The starting design is a 64-residue minibinder that lays an extended N-terminal loop and two helices against a bacterial hydrogenase maturation protease. All structures and binding outcomes described here are computed, not measured.

Target sequence: MNPDNESPFDALYAAEVMVLGIGCILYSDEGFGVRVVEKMEKQYEFSDNVLLVDGGVLGVNLLGVISKPEHLIVVDAIRNKGNPGDLYRLEGDAIPDRIRAKNSLHQVDFLEALTLCKALDKVPKTVIIGVEPQDIDTQSLELTPPVQARVDPVIEMVLVELDRLGVSYKKGITDNVSCNPLQNNPH

Starting design: PPRYGRPFLHLTPEQQDEAIRVFNETLERTGDPDEAFRAYNELYSRYMAENAVALRAELARRAQ

Predicted structure:
Amino acid sequence: MNPDNESPFDALYAAEVMVLGIGCILYSDEGFGVRVVEKMEKQYEFSDNVLLVDGGVLGVNLLGVISKPEHLIVVDAIRNKGNPGDLYRLEGDAIPDRIRAKNSLHQVDFLEALTLCKALDKVPKTVIIGVEPQDIDTQSLELTPPVQARVDPVIEMVLVELDRLGVSYKKGITDNVSCNPLQNNPH
Amino acid sequence: PPRYGRPFLHLTPEQQDEAIRVFNETLERTGDPDEAFRAYNELYSRYMAENAVALRAELARRAQ
């Protein structure tokens, strides 16, 4: 795929650093990565060179998303034969081999997008932060208790990666959600 | 000097509710979770692409 042609994400803002949560929120612990990024957005403000993304179930469209940043931090549920709640950090050229060995279906789409980025010489420097899930099959919007307990620790791990990159952030409670309601005419 | 913000590409709550509704309705109608997931994914992906355009416009306004 030529990113110059018809990526649906050509208009996406090209931040230097992206924090990407992936997985399906419909299936319990499969939503973990998205839940982490959602909570980070509520708890912190970041310098202008950072973009948080709910990558959810974008599949092959991830190419247009992950080809934009120079640095990519991915948060996901990763089966690695551990105990529920175990934490993992994966980086470097070993990422594709480690993901294939885990045989996760949504990670196949992410891996395909990374492979295409490599073919286009647009591979971001990538770190994956993962949690061992307990349940990825039950239709539920809720994380299981052992995985829920890891949301805050994983946020801390992501912040450490941002620190390594020299990215500025601060803990904020300011209500930017009340941002311009112009698309929202009521009140 | 760094400026701080919360730039986040995601579905709005209304878009997320609609995508979930489409999943559930497709699953009830067909009994096929794979078809329901495809319907969810297609709508999710369309909203995300639209929101990427909106986010870039918003960030451009804030820069000025």

The binder's loop follows the target's strands, with Arg3, Gly5, Pro7 and Leu9 forming backbone hydrogen bonds to target Phe46, Asp48, Leu52 and Asp54, and Tyr4 and Phe8 adding broad aromatic contact. In the first helix, Phe23 rests on target Leu26 and Tyr27. The second helix crosses the target loop around Val57 and continues along the target segment from Pro8 to Tyr13. Each design is built on, and compared with, the best so far, called the working design.

With F37L and A52P swapped in, the binder is predicted to end up much weaker. Binder Leu37 loses the contact that phenylalanine makes with target Val57, Pro52 gives up alanine's place against target Phe9 and Leu12, and the pose shifts. Proline probably disturbs the second helix, although this pair does not separate the two changes.

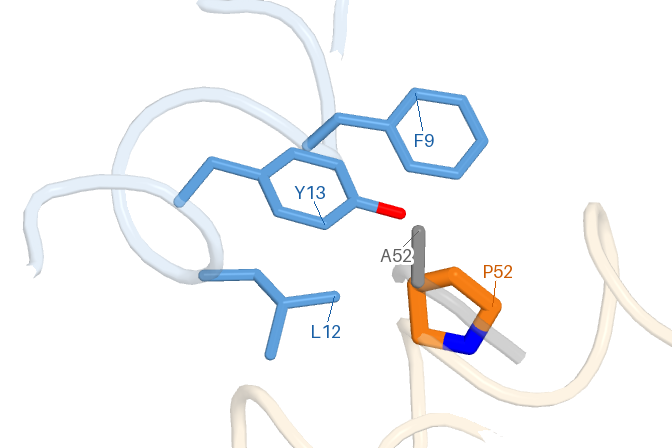
A52P is shown with the old side chain in gray, the new one in orange, and target Phe9, Leu12 and Tyr13 in blue. The close-ups each come from a single predicted structure, whose polar contacts are dashed; the description keeps to bonds found in a majority of the models.

If S45A is made, binding is expected to be comparable. Serine and alanine both only graze the target near Leu58 and Asn61, so the hydroxyl appears dispensable. The accompanying loss of the hydrogen bond from binder Asn41 to the target Val57 backbone carries no evident cost. The change is not kept.

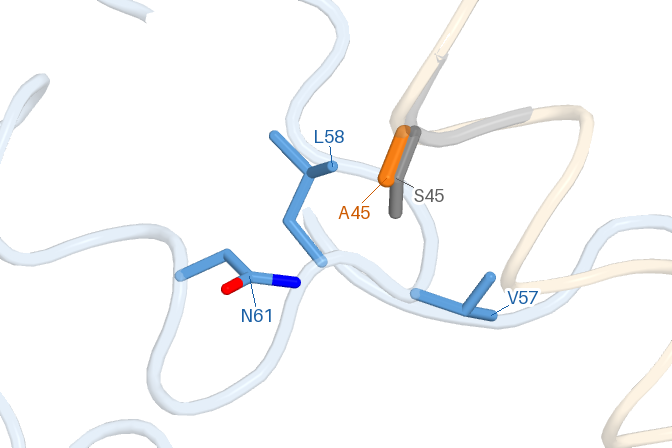
S45A is shown beside target Val57, Leu58 and Asn61.

Q16H leaves the predicted hold on the target as it was. Binder Gln16 lies against target Ile25, whereas histidine only brushes Ile25, Glu38 and Asp54, which suggests that close contact here matters little. The starting sequence remains the working design.

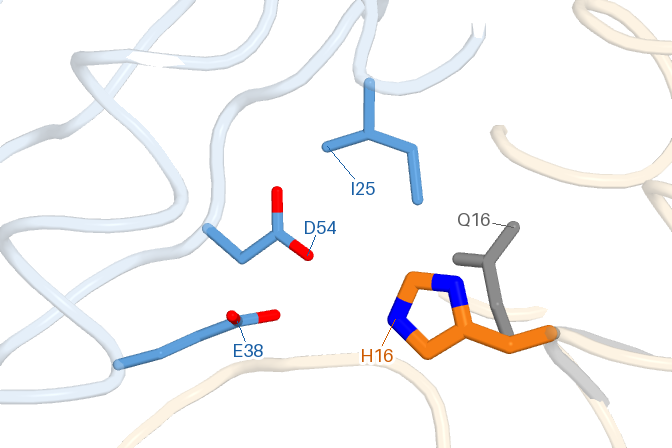
Q16H is shown with target Ile25, Glu38 and Asp54.

Introduced together, N41D and L59I are a large setback for predicted binding. Binder Asp41 still touches target Val57 but, lacking an amide donor, no longer hydrogen-bonds to its backbone. Binder residue 59 moves from target Tyr13 to Leu12, and the pose shifts, with binder Leu9 and Ala52 both leaving Leu12. The new charge, the β-branched side chain or both may be responsible.

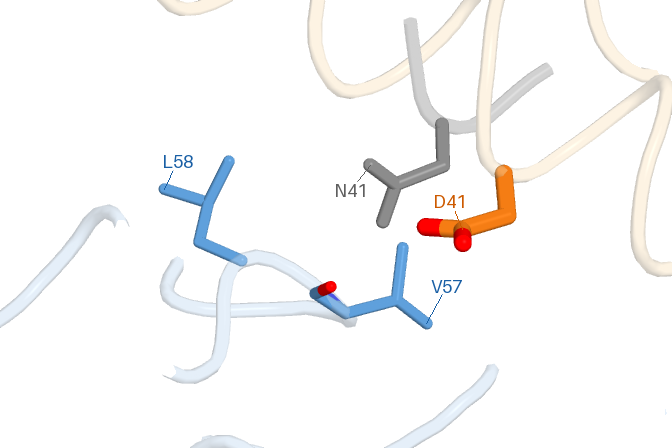
N41D is shown next to target Val57 and Leu58.

The binder with F23M and L55Q is a far weaker predicted hit than the working design. Binder Met23 retains target Leu26 but loses the aromatic contact with Tyr27, while binder residue 55 stays at the fringe. Elsewhere, binder Arg3 loses its backbone bond to target Asp48, and binder Ile20 leaves target Leu141. Loss of the ring is a plausible cause, but it is not tested alone.

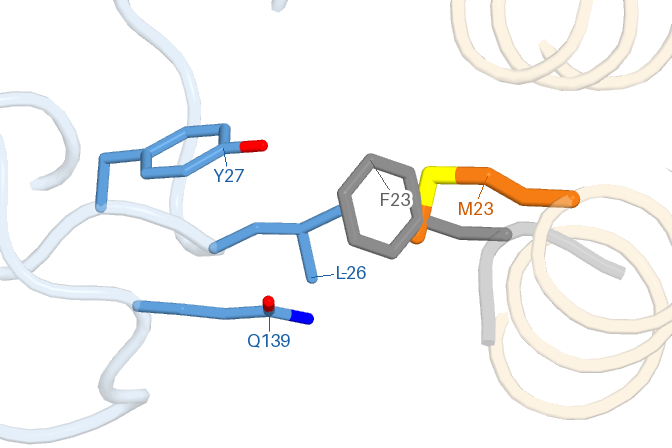
F23M is shown with target Leu26, Tyr27 and Gln139.

According to the prediction, Y44F increases binding to the target. Binder Tyr44 hydrogen-bonds to target Asp54 and the Gly56 backbone. Phenylalanine forgoes these bonds and lies along the whole target stretch from Asp54 to Leu58, while binder Arg6 gains a salt bridge to target Glu45. Glycines leave the backbone accessible to a flat ring, and the hydroxyl's bonds may not repay the cost of removing it from water. This variant becomes the working design.

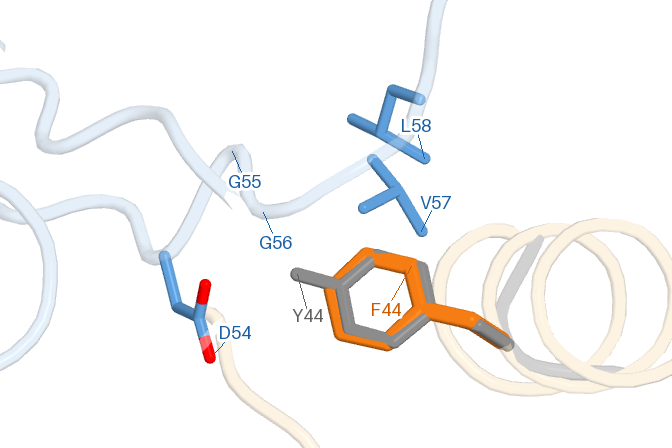
Y44F is shown against target Asp54, Gly55, Gly56, Val57 and Leu58.

Swap in S45G, and the binder is expected to bind much like the working design. Glycine keeps only glancing contact with target Phe9 and Leu58, and the salt bridge from binder Arg6 disappears. As with alanine, the result suggests that side chain 45 contributes little. Serine is retained.

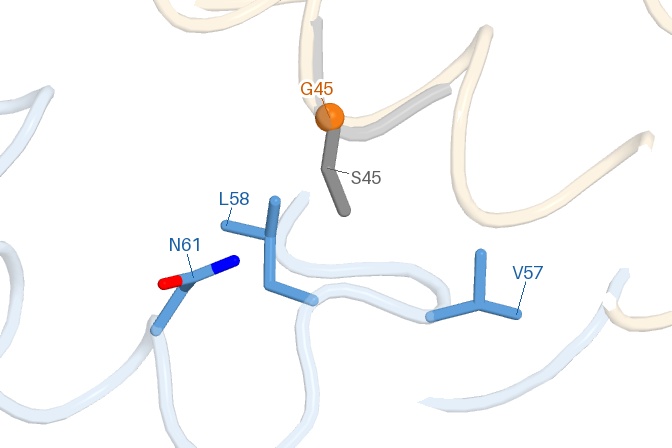
S45G is shown near target Val57, Leu58 and Asn61.

If N24G and F44Y are made, predicted binding is poorer. Binder Gly24 cannot supply asparagine's hydrogen bond to target Gln139. Tyr44 recovers its bonds to target Asp54 and Gly56, and binder Arg6 loses its salt bridge. The result agrees with the earlier preference for phenylalanine, though a glycine in the first helix may also have a cost.

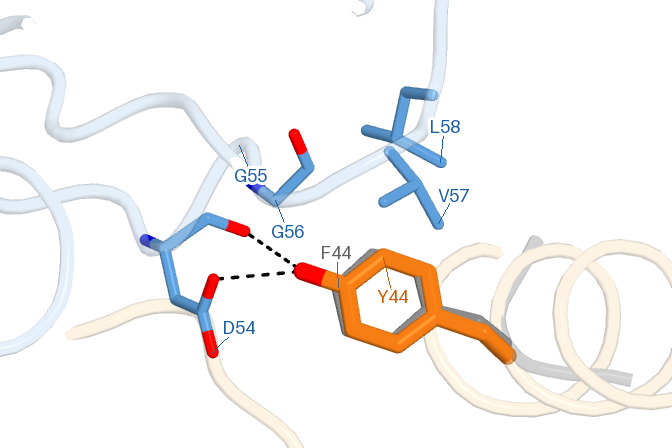
F44Y is shown along the target segment from Asp54 to Leu58.

A49D with R56Y leaves the modelled hold on the target much looser. Binder Ala49 sits against target Pro8 and Phe9, whereas aspartate makes no lasting contact. Binder Tyr56 touches target Ala11 and Leu12 but lacks the hydrogen bond that Arg56 makes to the Ala11 backbone in the working design. Binder Met48 also leaves target Phe9. A carboxylate probably suits this nonpolar patch poorly, but either change could contribute.

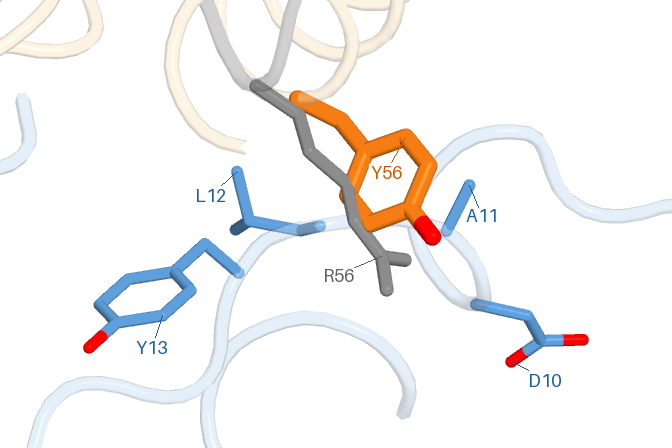
R56Y is shown with target Asp10, Ala11, Leu12 and Tyr13.

Introduced into the working design, R6Q and E58D are neutral for predicted binding. Binder Gln6 loses arginine's salt bridge to target Glu45 and only skims Glu41, while binder residue 58 has no stable contact in either form. The salt bridge therefore seems unnecessary, and is unlikely to explain the gain from Y44F. Neither change is carried forward.

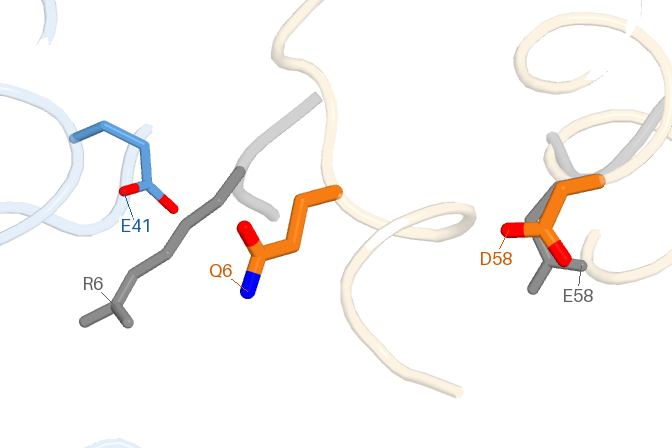
R6Q and E58D are shown with target Glu41, with the old binder superimposed on the new pose.

The binder with P7F and L59R is a stronger predicted hit than the working design. Binder Phe7 keeps proline's backbone bond to target Leu52. Binder Arg59 preserves leucine's contact with target Tyr13 and also reaches Asp48, hydrogen-bonding to its backbone, while binder Leu55 settles against Tyr13. Arginine's long aliphatic stem and polar tip plausibly suit this site, but the gain belongs to the pair. Both changes join Y44F in the working design.

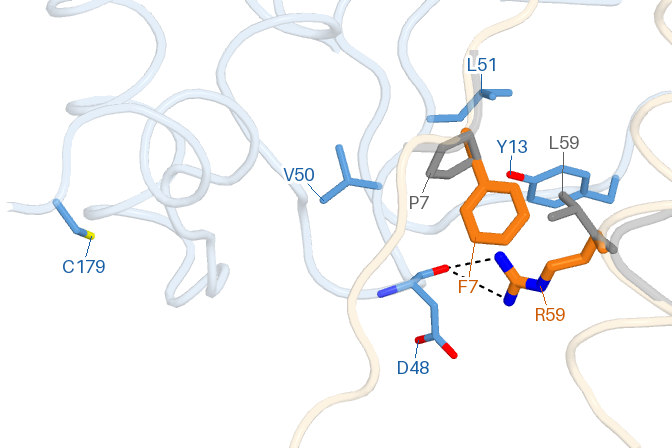
P7F and L59R are shown with target Tyr13, Asp48, Val50, Leu51 and Cys179.

As modelled, F37L leaves binding essentially unaffected. Binder Phe37 contacts target Cys24 and Val57, whereas leucine scarcely reaches Cys24, so the ring seems optional. This points to A52P as the likelier cause of the earlier loss, although the background now differs. Phe37 stays.

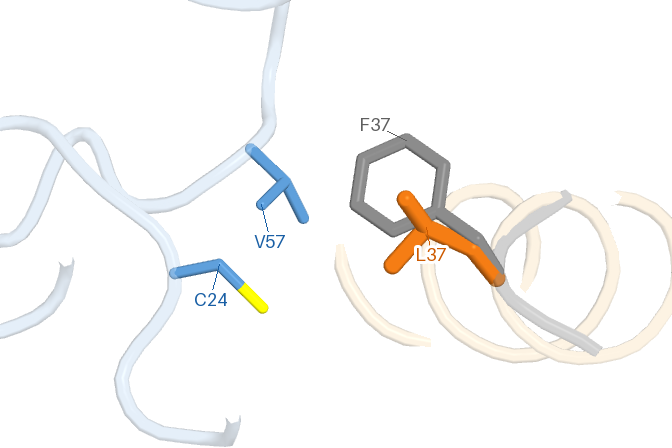
F37L is shown beside target Cys24 and Val57.

With G5D and F23Y swapped in, the binder is predicted to be far weaker. Binder Asp5 loses glycine's backbone bond to target Phe46. Next to it, Arg3 loses its backbone bond to target Asp48, and Tyr4 leaves target Glu45 and Phe46. Binder Tyr23, in contrast, keeps the ring's contacts, reaches target Gln139 and hydrogen-bonds to Tyr27. The pattern suggests that the loop needs glycine's small size or flexibility, though neither change is isolated.

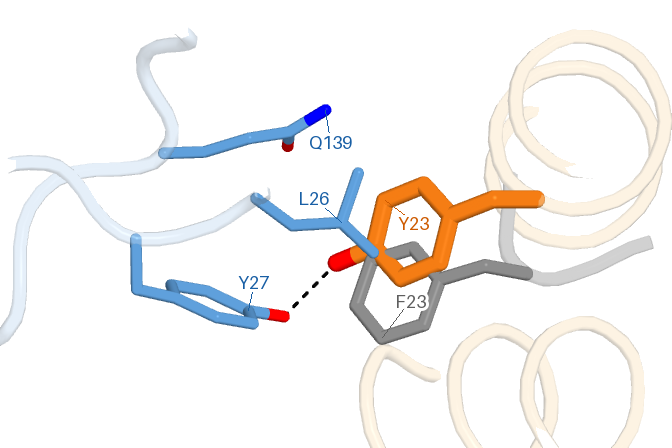
F23Y is shown with target Leu26, Tyr27 and Gln139.

If A52L and R59Y are made, binding is expected to be much poorer. Binder Tyr59 keeps target Tyr13 but loses arginine's contact and hydrogen bond with Asp48. Binder Leu52 still meets target Phe9 and Leu12, yet binder Leu9 and Leu55 lose target Leu12 and Tyr13, respectively. Crowding by the larger leucine and the missing arginine may both matter, and new polar contacts from binder Arg3 and Arg6 do not compensate.

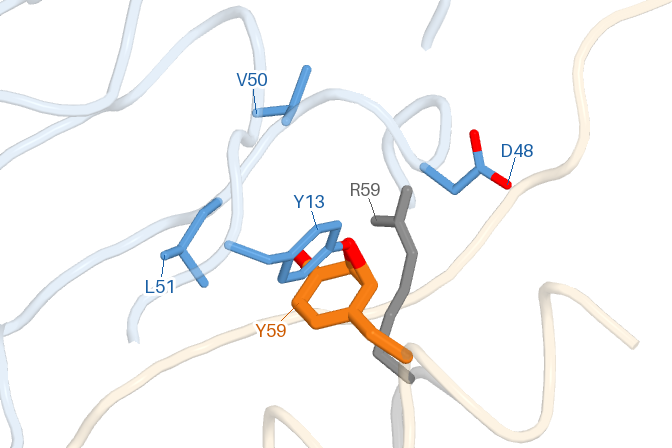
R59Y is shown with target Tyr13, Asp48, Val50 and Leu51.

H10N with F44P leaves the predicted hold far looser. Beforehand, binder His10 only grazes target Asp54, while Phe44 covers target Asp54 to Leu58. The variant cannot be placed reliably on the target, so its contacts offer no explanation. Proline is the likelier cause, since it removes the ring and may break the helix.

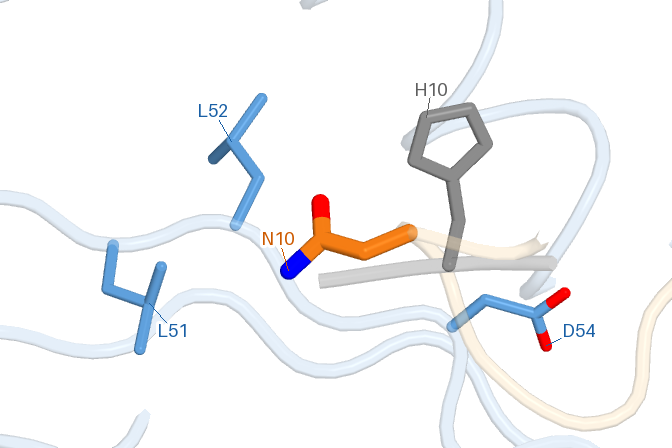
H10N is shown with target Leu51, Leu52 and Asp54, with the variant superimposed on the earlier design's pose.

The best design overall carries P7F, Y44F and L59R. It is predicted to bind better than the starting design, and its interface is modelled with confidence.

Final design: PPRYGRFFLHLTPEQQDEAIRVFNETLERTGDPDEAFRAYNELFSRYMAENAVALRAERARRAQ

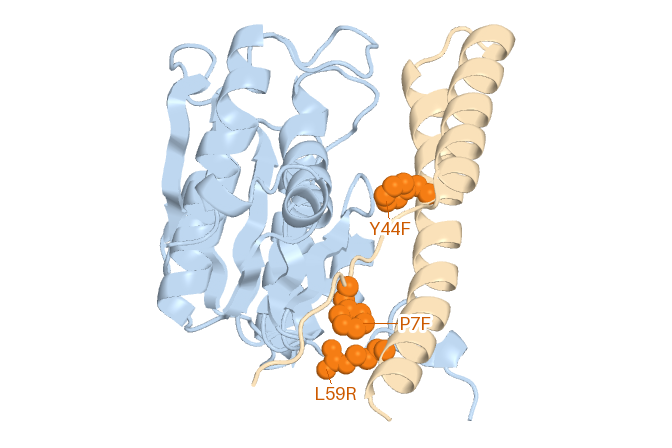
The final complex is shown with the target in pale blue, the binder in pale orange, and the side chains that differ from the start as orange spheres.

For this target, the predictions favor a binder whose loop pairs its backbone with the target's strands, keeping Gly5 amid the contacts of Tyr4, Phe8 and Leu9. The clearest side-chain preference is at binder position 44, where phenylalanine outperforms tyrosine over target Asp54 to Leu58. Paired changes suggest, less firmly, an aromatic ring at binder position 23 for target Leu26 and Tyr27, a neutral amide at 41 beside target Val57, and small nonpolar residues at 49 and 52 against target Pro8, Phe9 and Leu12. They also favor binder Arg59, spanning target Tyr13 and Asp48, in combination with binder Phe7.

Binder positions 6, 16, 37, 45 and 58 accept the neutral changes described above without predicted gain. The predictions argue against proline within the second helix, aspartate at binder positions 5, 41 or 49, and extra bulk at 52, although each of these is seen only alongside another change.